The target is a phage protein from Gammaproteobacteria.

Target sequence: MTEFWVIDTKVKVSPESSYEQDGSEWYYGRSVVPARSVEEAIQLLSRSLKAKHVYIENILAVINYDHQNWNSVDDEQYKTTESYEKSKEKNDVVTAVLASGLYLEAE

Starting nanobody, numbered sequentially along the chain: QVQLQESGGGLVQAGGSLRLSCAASGSISSTYFMGWYRQAPGKQRELVAVINNELTIYADSVKGRFTISRDNAKNTVYLQMDSLRPEDTAVYYCNAFDFDDVDANYWGQGTQVTVSS

Co-folded model of the target and the binder:
Amino acid sequence: MTEFWVIDTKVKVSPESSYEQDGSEWYYGRSVVPARSVEEAIQLLSRSLKAKHVYIENILAVINYDHQNWNSVDDEQYKTTESYEKSKEKNDVVTAVLASGLYLEAE
Amino acid sequence: QVQLQESGGGLVQAGGSLRLSCAASGSISSTYFMGWYRQAPGKQRELVAVINNELTIYADSVKGRFTISRDNAKNTVYLQMDSLRPEDTAVYYCNAFDFDDVDANYWGQGTQVTVSS
């Protein structure tokens, strides 16, 4: 049975990547991954990010997506429900935003 | 290439404790998760607990009773199993998988844990 996994990562972004970069050493992302298990989800995420020249340094959190536990504050800040709907529609990994350490500290 | 050796299984009464160990030989990097899955007769293998760096992931059925930890100097992971229940009876398999390499997925031979009423 396919589940949807919300995975938070600390990553390095290669200069070849099309993701926006501001010179930070580290970037932080939230992704939604359709997979049958947590290990499959993590592997699919790593492969998806590598194809975009993004490399996982740490996996910070892994949570099953649960409509009942996902509140409006998370959606406003992280767009998790939007990413879930896109992931469900595409049956594919969706990575919403890569936020830099420098950007997060300035806010 | 990684080889895994489990130890610590056995027979225990309900409410008791066991500690499983899994020693890895070979090269283990920061992209590996290590931990345990279990399989009871007639059931599918299920995740019990895995650890990567600071992240621990537990099955809901074992949260608060089981604790996974890692000794990086010995390439060994431990599963402390407290408040054991008969439904915890299963073969416990050590696993190591590299989230950066789909071919790097290794399993131990398994150790039997039996929890009697």
């Amino acid at each position: 049975m396919t589940e949807f996994w919300v995975i938070d990562t600390k990553v390095k972004v290669s200069p070849e990547s099309s993701y926006e970069q501001d010179g930070s050493e580290w970037y932080y992302g939230r992704s939604v991954v359709p997979a049958r298990s947590v290990e499959e989800a993590i592997q699919l995420l790593s492969r998806s990010l590598k194809a975009k020249h993004v490399y996982i340094e740490n996996i910070l959190a892994v949570i099953n997506y649960d409509h009942q536990n996902w509140n409006s504050v998370d959606d406003e800040q992280y767009k998790t429900t939007e990413s879930y709907e896109k992931s469900k529609e595409k049956n594919d990994v969706v990575t919403a935003v890569l936020a830099s350490g420098l950007y997060l500290e300035a806010e | 290439q990684v080889q895994l050796q489990e130890s610590g299984g056995g027979l225990v009464q309900a409410g008791g404790s066991l500690r499983l160990s899994c020693a890895a030989s070979g090269s283990i990097s920061s992209t590996y998760f290590m931990g345990w899955y279990r399989q009871a007769p007639g059931k599918q293998r299920e995740l019990v607990a895995v650890i990567n760096n600071e992240l621990t992931i537990y099955a809901d059925s074992v949260k608060g009773r089981f604790t996974i930890s890692r000794d990086n100097a010995k390439n060994t992971v431990y599963l402390q199993m407290d408040s054991l229940r008969p439904e915890d009876t299963a073969v416990y398999y050590c696993n190591a998988f590299d989230f950066d390499d789909v071919d790097a997925n290794y399993w131990g031979q398994g150790t039997q844990v039996t929890v009697s009423s």

All structures and binding outcomes here are computational predictions, and none has been measured.

## Design 1: L55V+F99W

The binder's L55, in CDR2, rests against target I59, while its F99, in CDR3, contacts target I42, I56 and I59 and makes a backbone hydrogen bond to S46. What happens if the first shrinks and the second grows?

Result: The pair is computed to be unfavorable, with no reliable binding pose. Valine may fall short of I59, or tryptophan may crowd the hydrophobic patch.

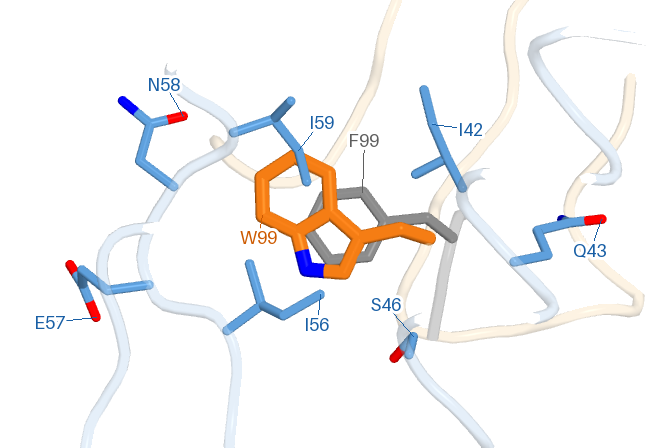
F99W near target I42, I56 and I59, with the old side chain gray, the new one orange and target residues blue. Throughout, dashed lines are the polar contacts of just the one model drawn; the text counts only contacts that most of the models share.

## Design 2: F99Y+V102P

The binder's V102 only grazes target Q43. How does proline fare there, alongside a hydroxyl added to the F99 ring?

Result: This combination is computed to be unfavorable, and its placement is uncertain. Proline restricts the backbone and could distort CDR3, though neither mutation is isolated.

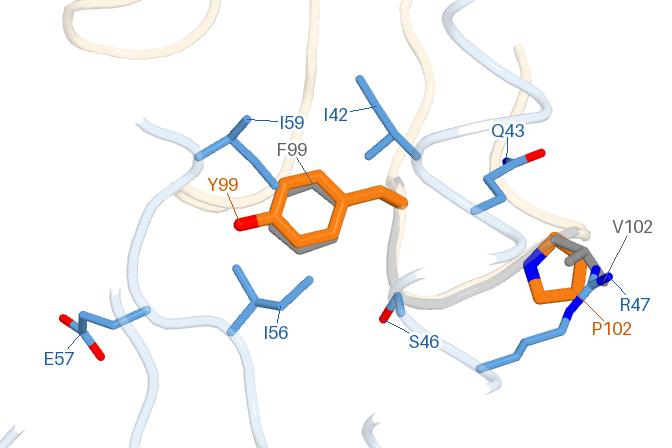
F99Y+V102P near target I42, Q43, R47 and I59.

## Design 3: T31S+V102E

The binder's T31, in CDR1, has no lasting target contact. What if it becomes serine while V102, beside target Q43, gains a negative charge?

Result: The change is computed to be favorable, and both mutations carry forward. S31 stays out of contact, but E102 forms a salt bridge with target R47, the likeliest source of the gain.

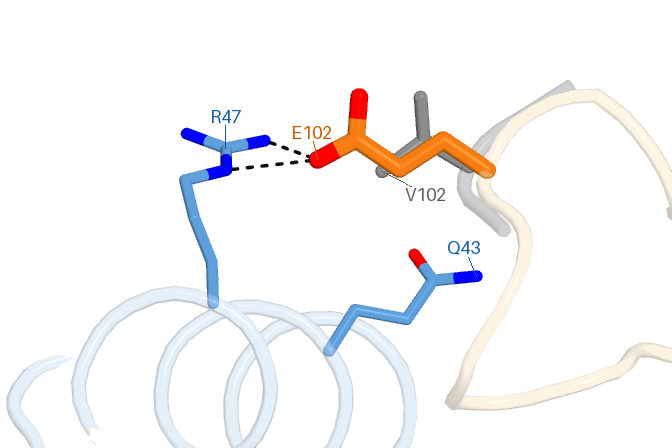
V102E beside target Q43 and R47.

## Design 4: L55V+F99V

Binder residues L55 and F99 both lean on target I59. Can valine do both jobs?

Result: Against the best design so far, this is computed to be strongly unfavorable, with no dependable pose. Valine is hydrophobic but short, and probably leaves the patch poorly covered.

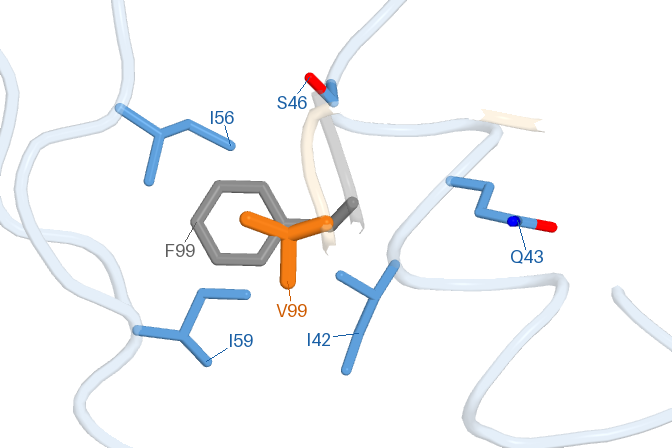
F99V facing target I42, I56 and I59.

## Design 5: F97H+D100W

In the binder's CDR3, F97 lies against target E39 and Q43, and D100 hydrogen-bonds to target S46 and salt-bridges to K50. How do histidine and tryptophan compare?

Result: They are computed to be very unfavorable, leaving the pose unresolved. Tryptophan cannot form the salt bridge, and histidine offers less nonpolar surface, so either could be responsible.

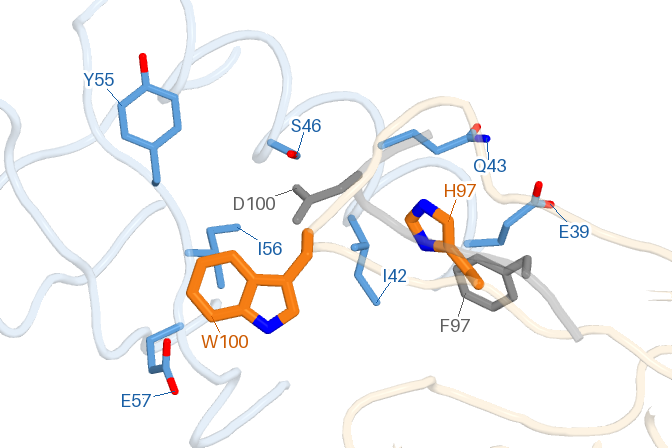
F97H+D100W near target E39, Q43 and S46.

## Design 6: L55F+E102W

The binder's L55 touches target I59, and its E102 pairs with target R47. Would aromatic rings suit these spots?

Result: The swap is computed to be highly unfavorable, and no clear pose emerges. It removes the charge facing R47, and phenylalanine may fit poorly against I59.

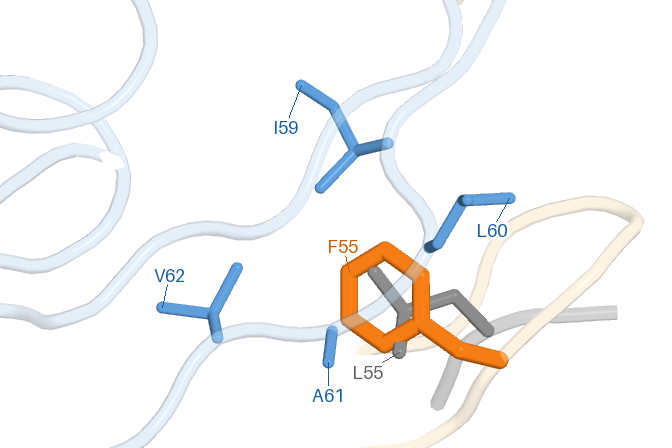
L55F beside target I59, L60, A61 and V62.

## Design 7: F33Y+D100I

The binder's F33, in CDR1, contacts target I42 and I59. What if it gains a hydroxyl while D100, the partner of target S46 and K50, turns hydrophobic?

Result: This design is computed to be strongly unfavorable and lacks a reliable pose. Isoleucine cannot replace aspartate's polar bonds, and the hydroxyl may sit badly among nonpolar neighbors.

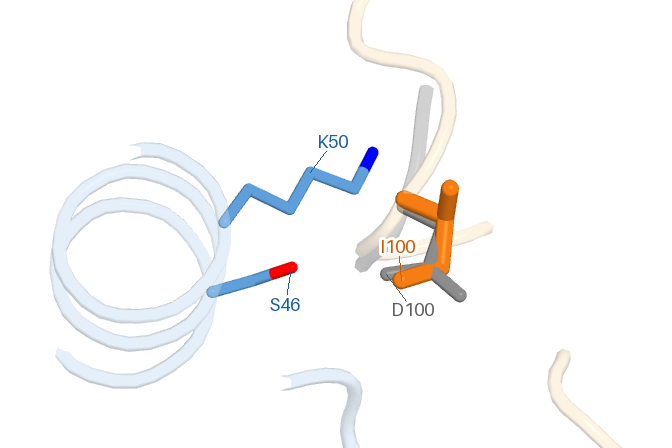
D100I, laid onto the earlier design's pose, near target S46 and K50.

## Design 8: F33Y+D100N

With tyrosine again replacing F33 against target I42 and I59, can asparagine stand in for D100 at target S46 and K50?

Result: The pair is computed to be very unfavorable, with uncertain placement. Asparagine keeps aspartate's shape but loses its charge. That may matter, although F33Y could explain both this outcome and the previous one.

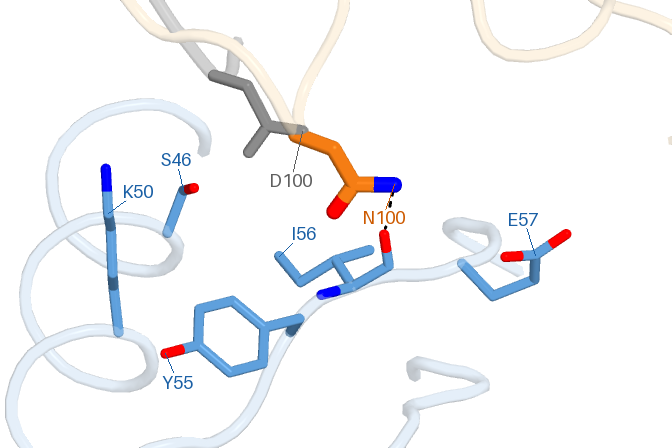
D100N near target S46 and K50.

## Design 9: L55T+F97Y

The binder's L55 meets target I59, and its F97 meets target E39 and Q43. What does a hydroxyl-bearing residue at each position do?

Result: Together they are computed to be highly unfavorable, and the pose is unclear. Threonine is shorter and more polar than leucine, plausibly weakening the I59 contact. Tyrosine's share is unknown.

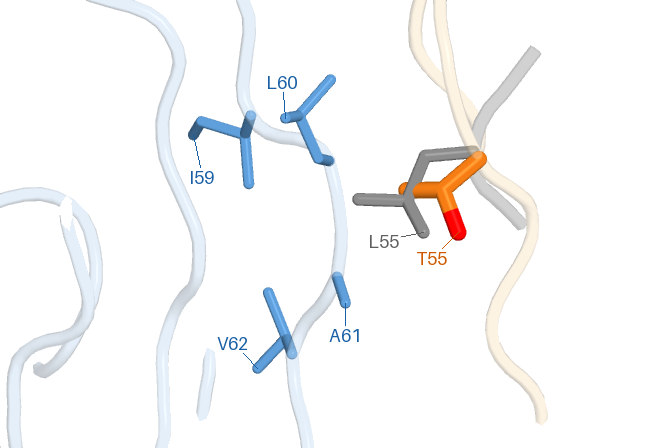
L55T, laid onto the earlier design's pose, near target I59 and V62.

## Design 10: L55F+F99D

What if the binder's L55 becomes aromatic beside target I59, while F99, against target I42, I56 and I59, becomes acidic?

Result: The change is computed to be strongly unfavorable, without a trustworthy pose. Burying aspartate among isoleucines would strip water from its charge, a likely cost whatever F55 does.

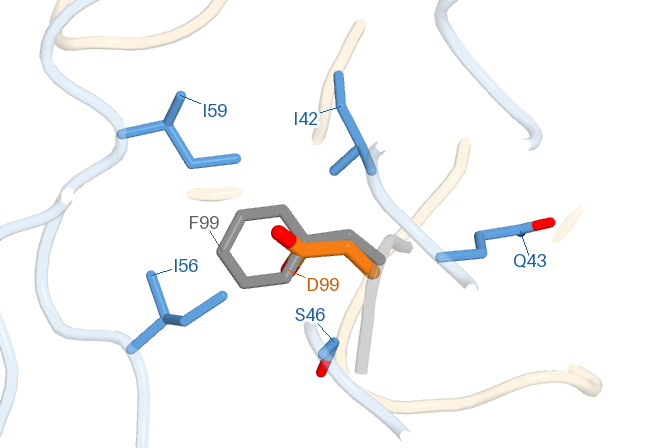
F99D, laid onto the earlier design's pose, facing target I42, I56 and I59.

## Design 11: I57D+F99W

In the best design so far, the binder's I57, in CDR2, contacts target V38 and V62. How does aspartate fare there, with tryptophan replacing F99 on the isoleucine patch?

Result: This is computed to be very unfavorable, and the binder finds no settled position. Valines offer a charge no partner, and tryptophan may again be too bulky.

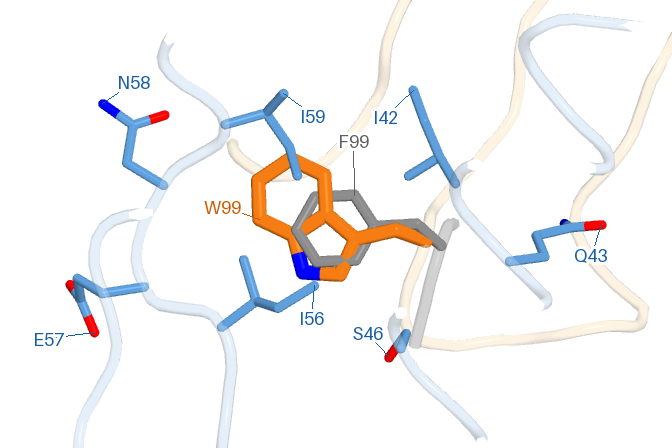
F99W near target I42, I56 and I59.

## Design 12: F33Y+I57E

The binder's F33 covers target I42 and I59, and its I57 covers target V38 and V62. Do tyrosine and glutamate suit this surface?

Result: They are computed to be highly unfavorable, with no dependable pose. Both bring polar groups to nonpolar partners, which may explain the loss.

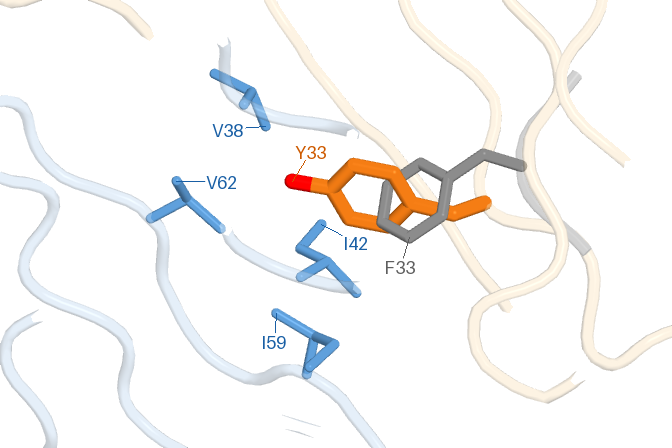
F33Y among target V38, I42, I59 and V62.

## Design 13: S29N+F97W

The binder's S29 makes no persistent target contact, while F97 lies along target E39 and Q43. What do asparagine and a larger ring change?

Result: The pair is computed to be favorable and joins the best design so far. N29 remains out of contact. W97 keeps E39 and Q43 and also reaches target I42, so broader coverage of this helix probably explains the gain.

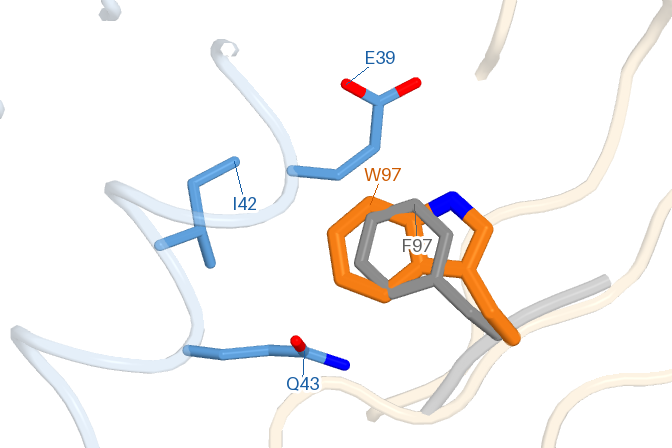
F97W against target E39, I42 and Q43.

## Design 14: L55D+F99L

The binder's L55 and F99 share target I59, with F99 also touching I42 and I56. Can aspartate and leucine take their places?

Result: This design is computed to be strongly unfavorable, its pose unresolved. Aspartate puts charge beside I59, and leucine may cover the patch less fully than a ring.

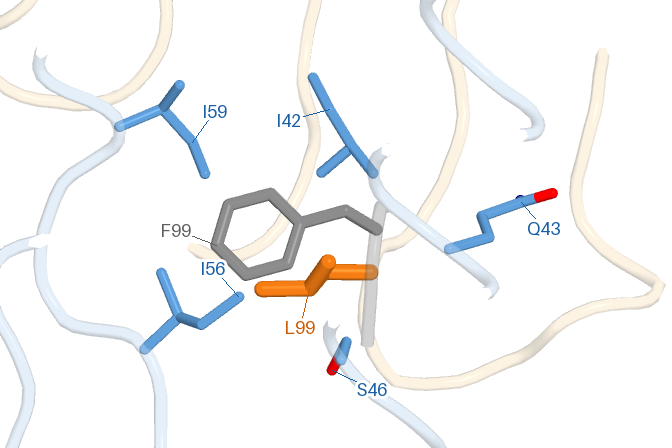
F99L facing target I42, I56 and I59.

## Design 15: N53D+D100E

The binder's N53, in CDR2, just brushes target E57 and N58. What if it becomes acidic while D100, bonded to target S46 and K50, lengthens by one carbon?

Result: The combination is computed to be very unfavorable. D53 gains a hydrogen bond to target N58, but E100 keeps only the backbone hydrogen bond to K50, losing the salt bridge and the S46 bond. Length seems to matter as well as charge, though D53 might also repel target E57.

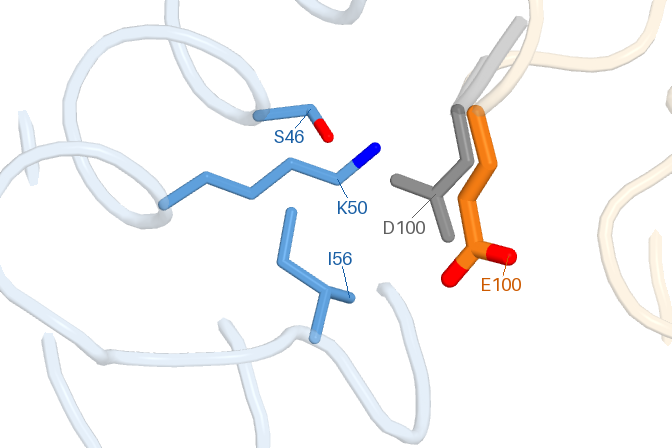
D100E near target S46, K50 and I56.

## Design 16: M34L+F99Y

The binder's M34 has no regular target contact, and F99 sits against target I42, I56 and I59. How do leucine and tyrosine fare?

Result: They are computed to be favorable, and both are kept. L34 stays off the interface and Y99 touches the same isoleucines, so the contacts don't explain the gain. Tyrosine's fit here points to proline as the problem in design 2, although the surrounding sequence has changed.

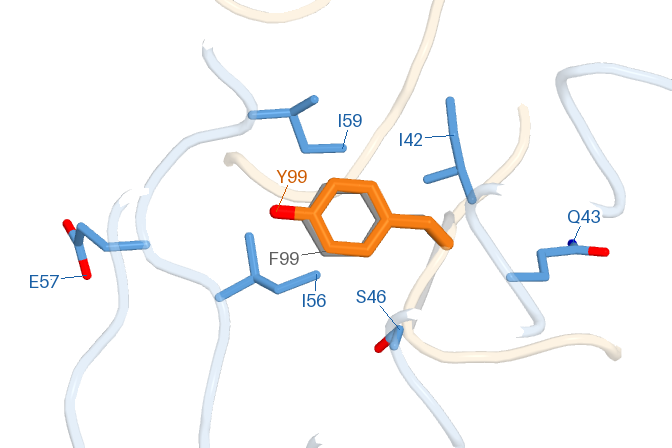
F99Y against target I42, I56 and I59.

## Design 17: F33Y+D100E

On this new background, what happens when tyrosine replaces F33 at target I42 and I59, and glutamate replaces D100 at target S46 and K50?

Result: The pair is computed to be highly unfavorable, with no reliable pose. D100E retained a pose in design 15, which suggests that F33Y adds a problem of its own.

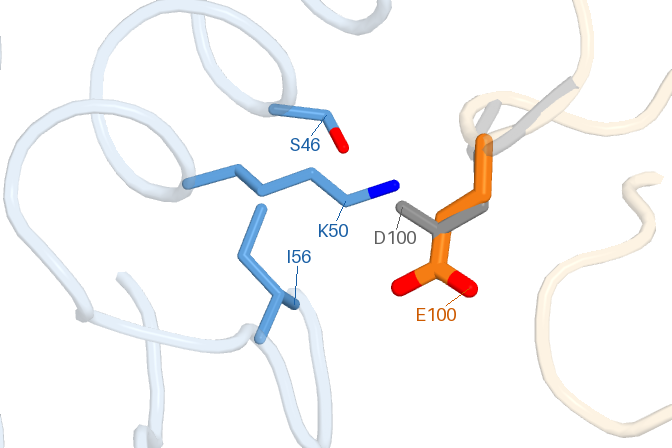
D100E beside target S46 and K50.

## What the predictions favor

Design 16 is the best overall, carrying S29N+T31S+M34L+F97W+F99Y+V102E. It is computed to be far more favorable than the start, with a confidently predicted interface.

Final sequence: QVQLQESGGGLVQAGGSLRLSCAASGSINSSYFLGWYRQAPGKQRELVAVINNELTIYADSVKGRFTISRDNAKNTVYLQMDSLRPEDTAVYYCNAWDYDDEDANYWGQGTQVTVSS

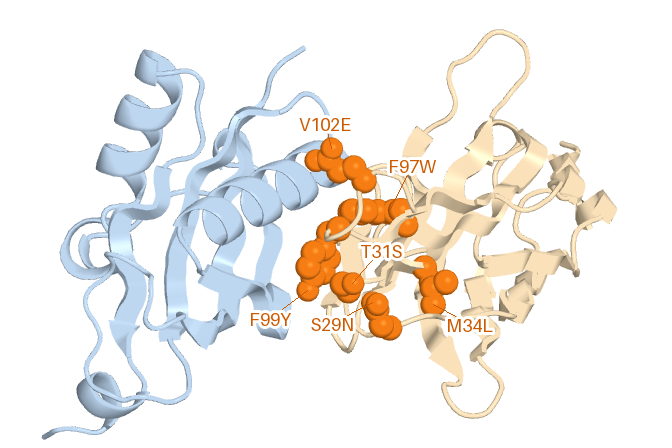
The final complex, with the target pale blue, the binder pale orange and side chains that differ from the start as orange spheres.

The predictions favor a hydrophobic center. Binder F33 and Y99 cover target I42 and I59, with Y99 also reaching I56, while binder L55 and I57 meet target I59 and V62. A large ring at binder position 97, best as tryptophan, spans target E39, I42 and Q43.

Around that center, they favor matched polar partners: binder D100 for target S46 and K50, binder E102 for target R47, and the binder's framework Y37, never mutated, hydrogen-bonding to target E39.

They argue against charge at binder positions 55, 57 and 99, tyrosine at 33, anything tried at 99 besides phenylalanine or tyrosine, proline or tryptophan at 102, and replacing L55 or D100. Because every mutation came in a pair, these preferences remain inferences.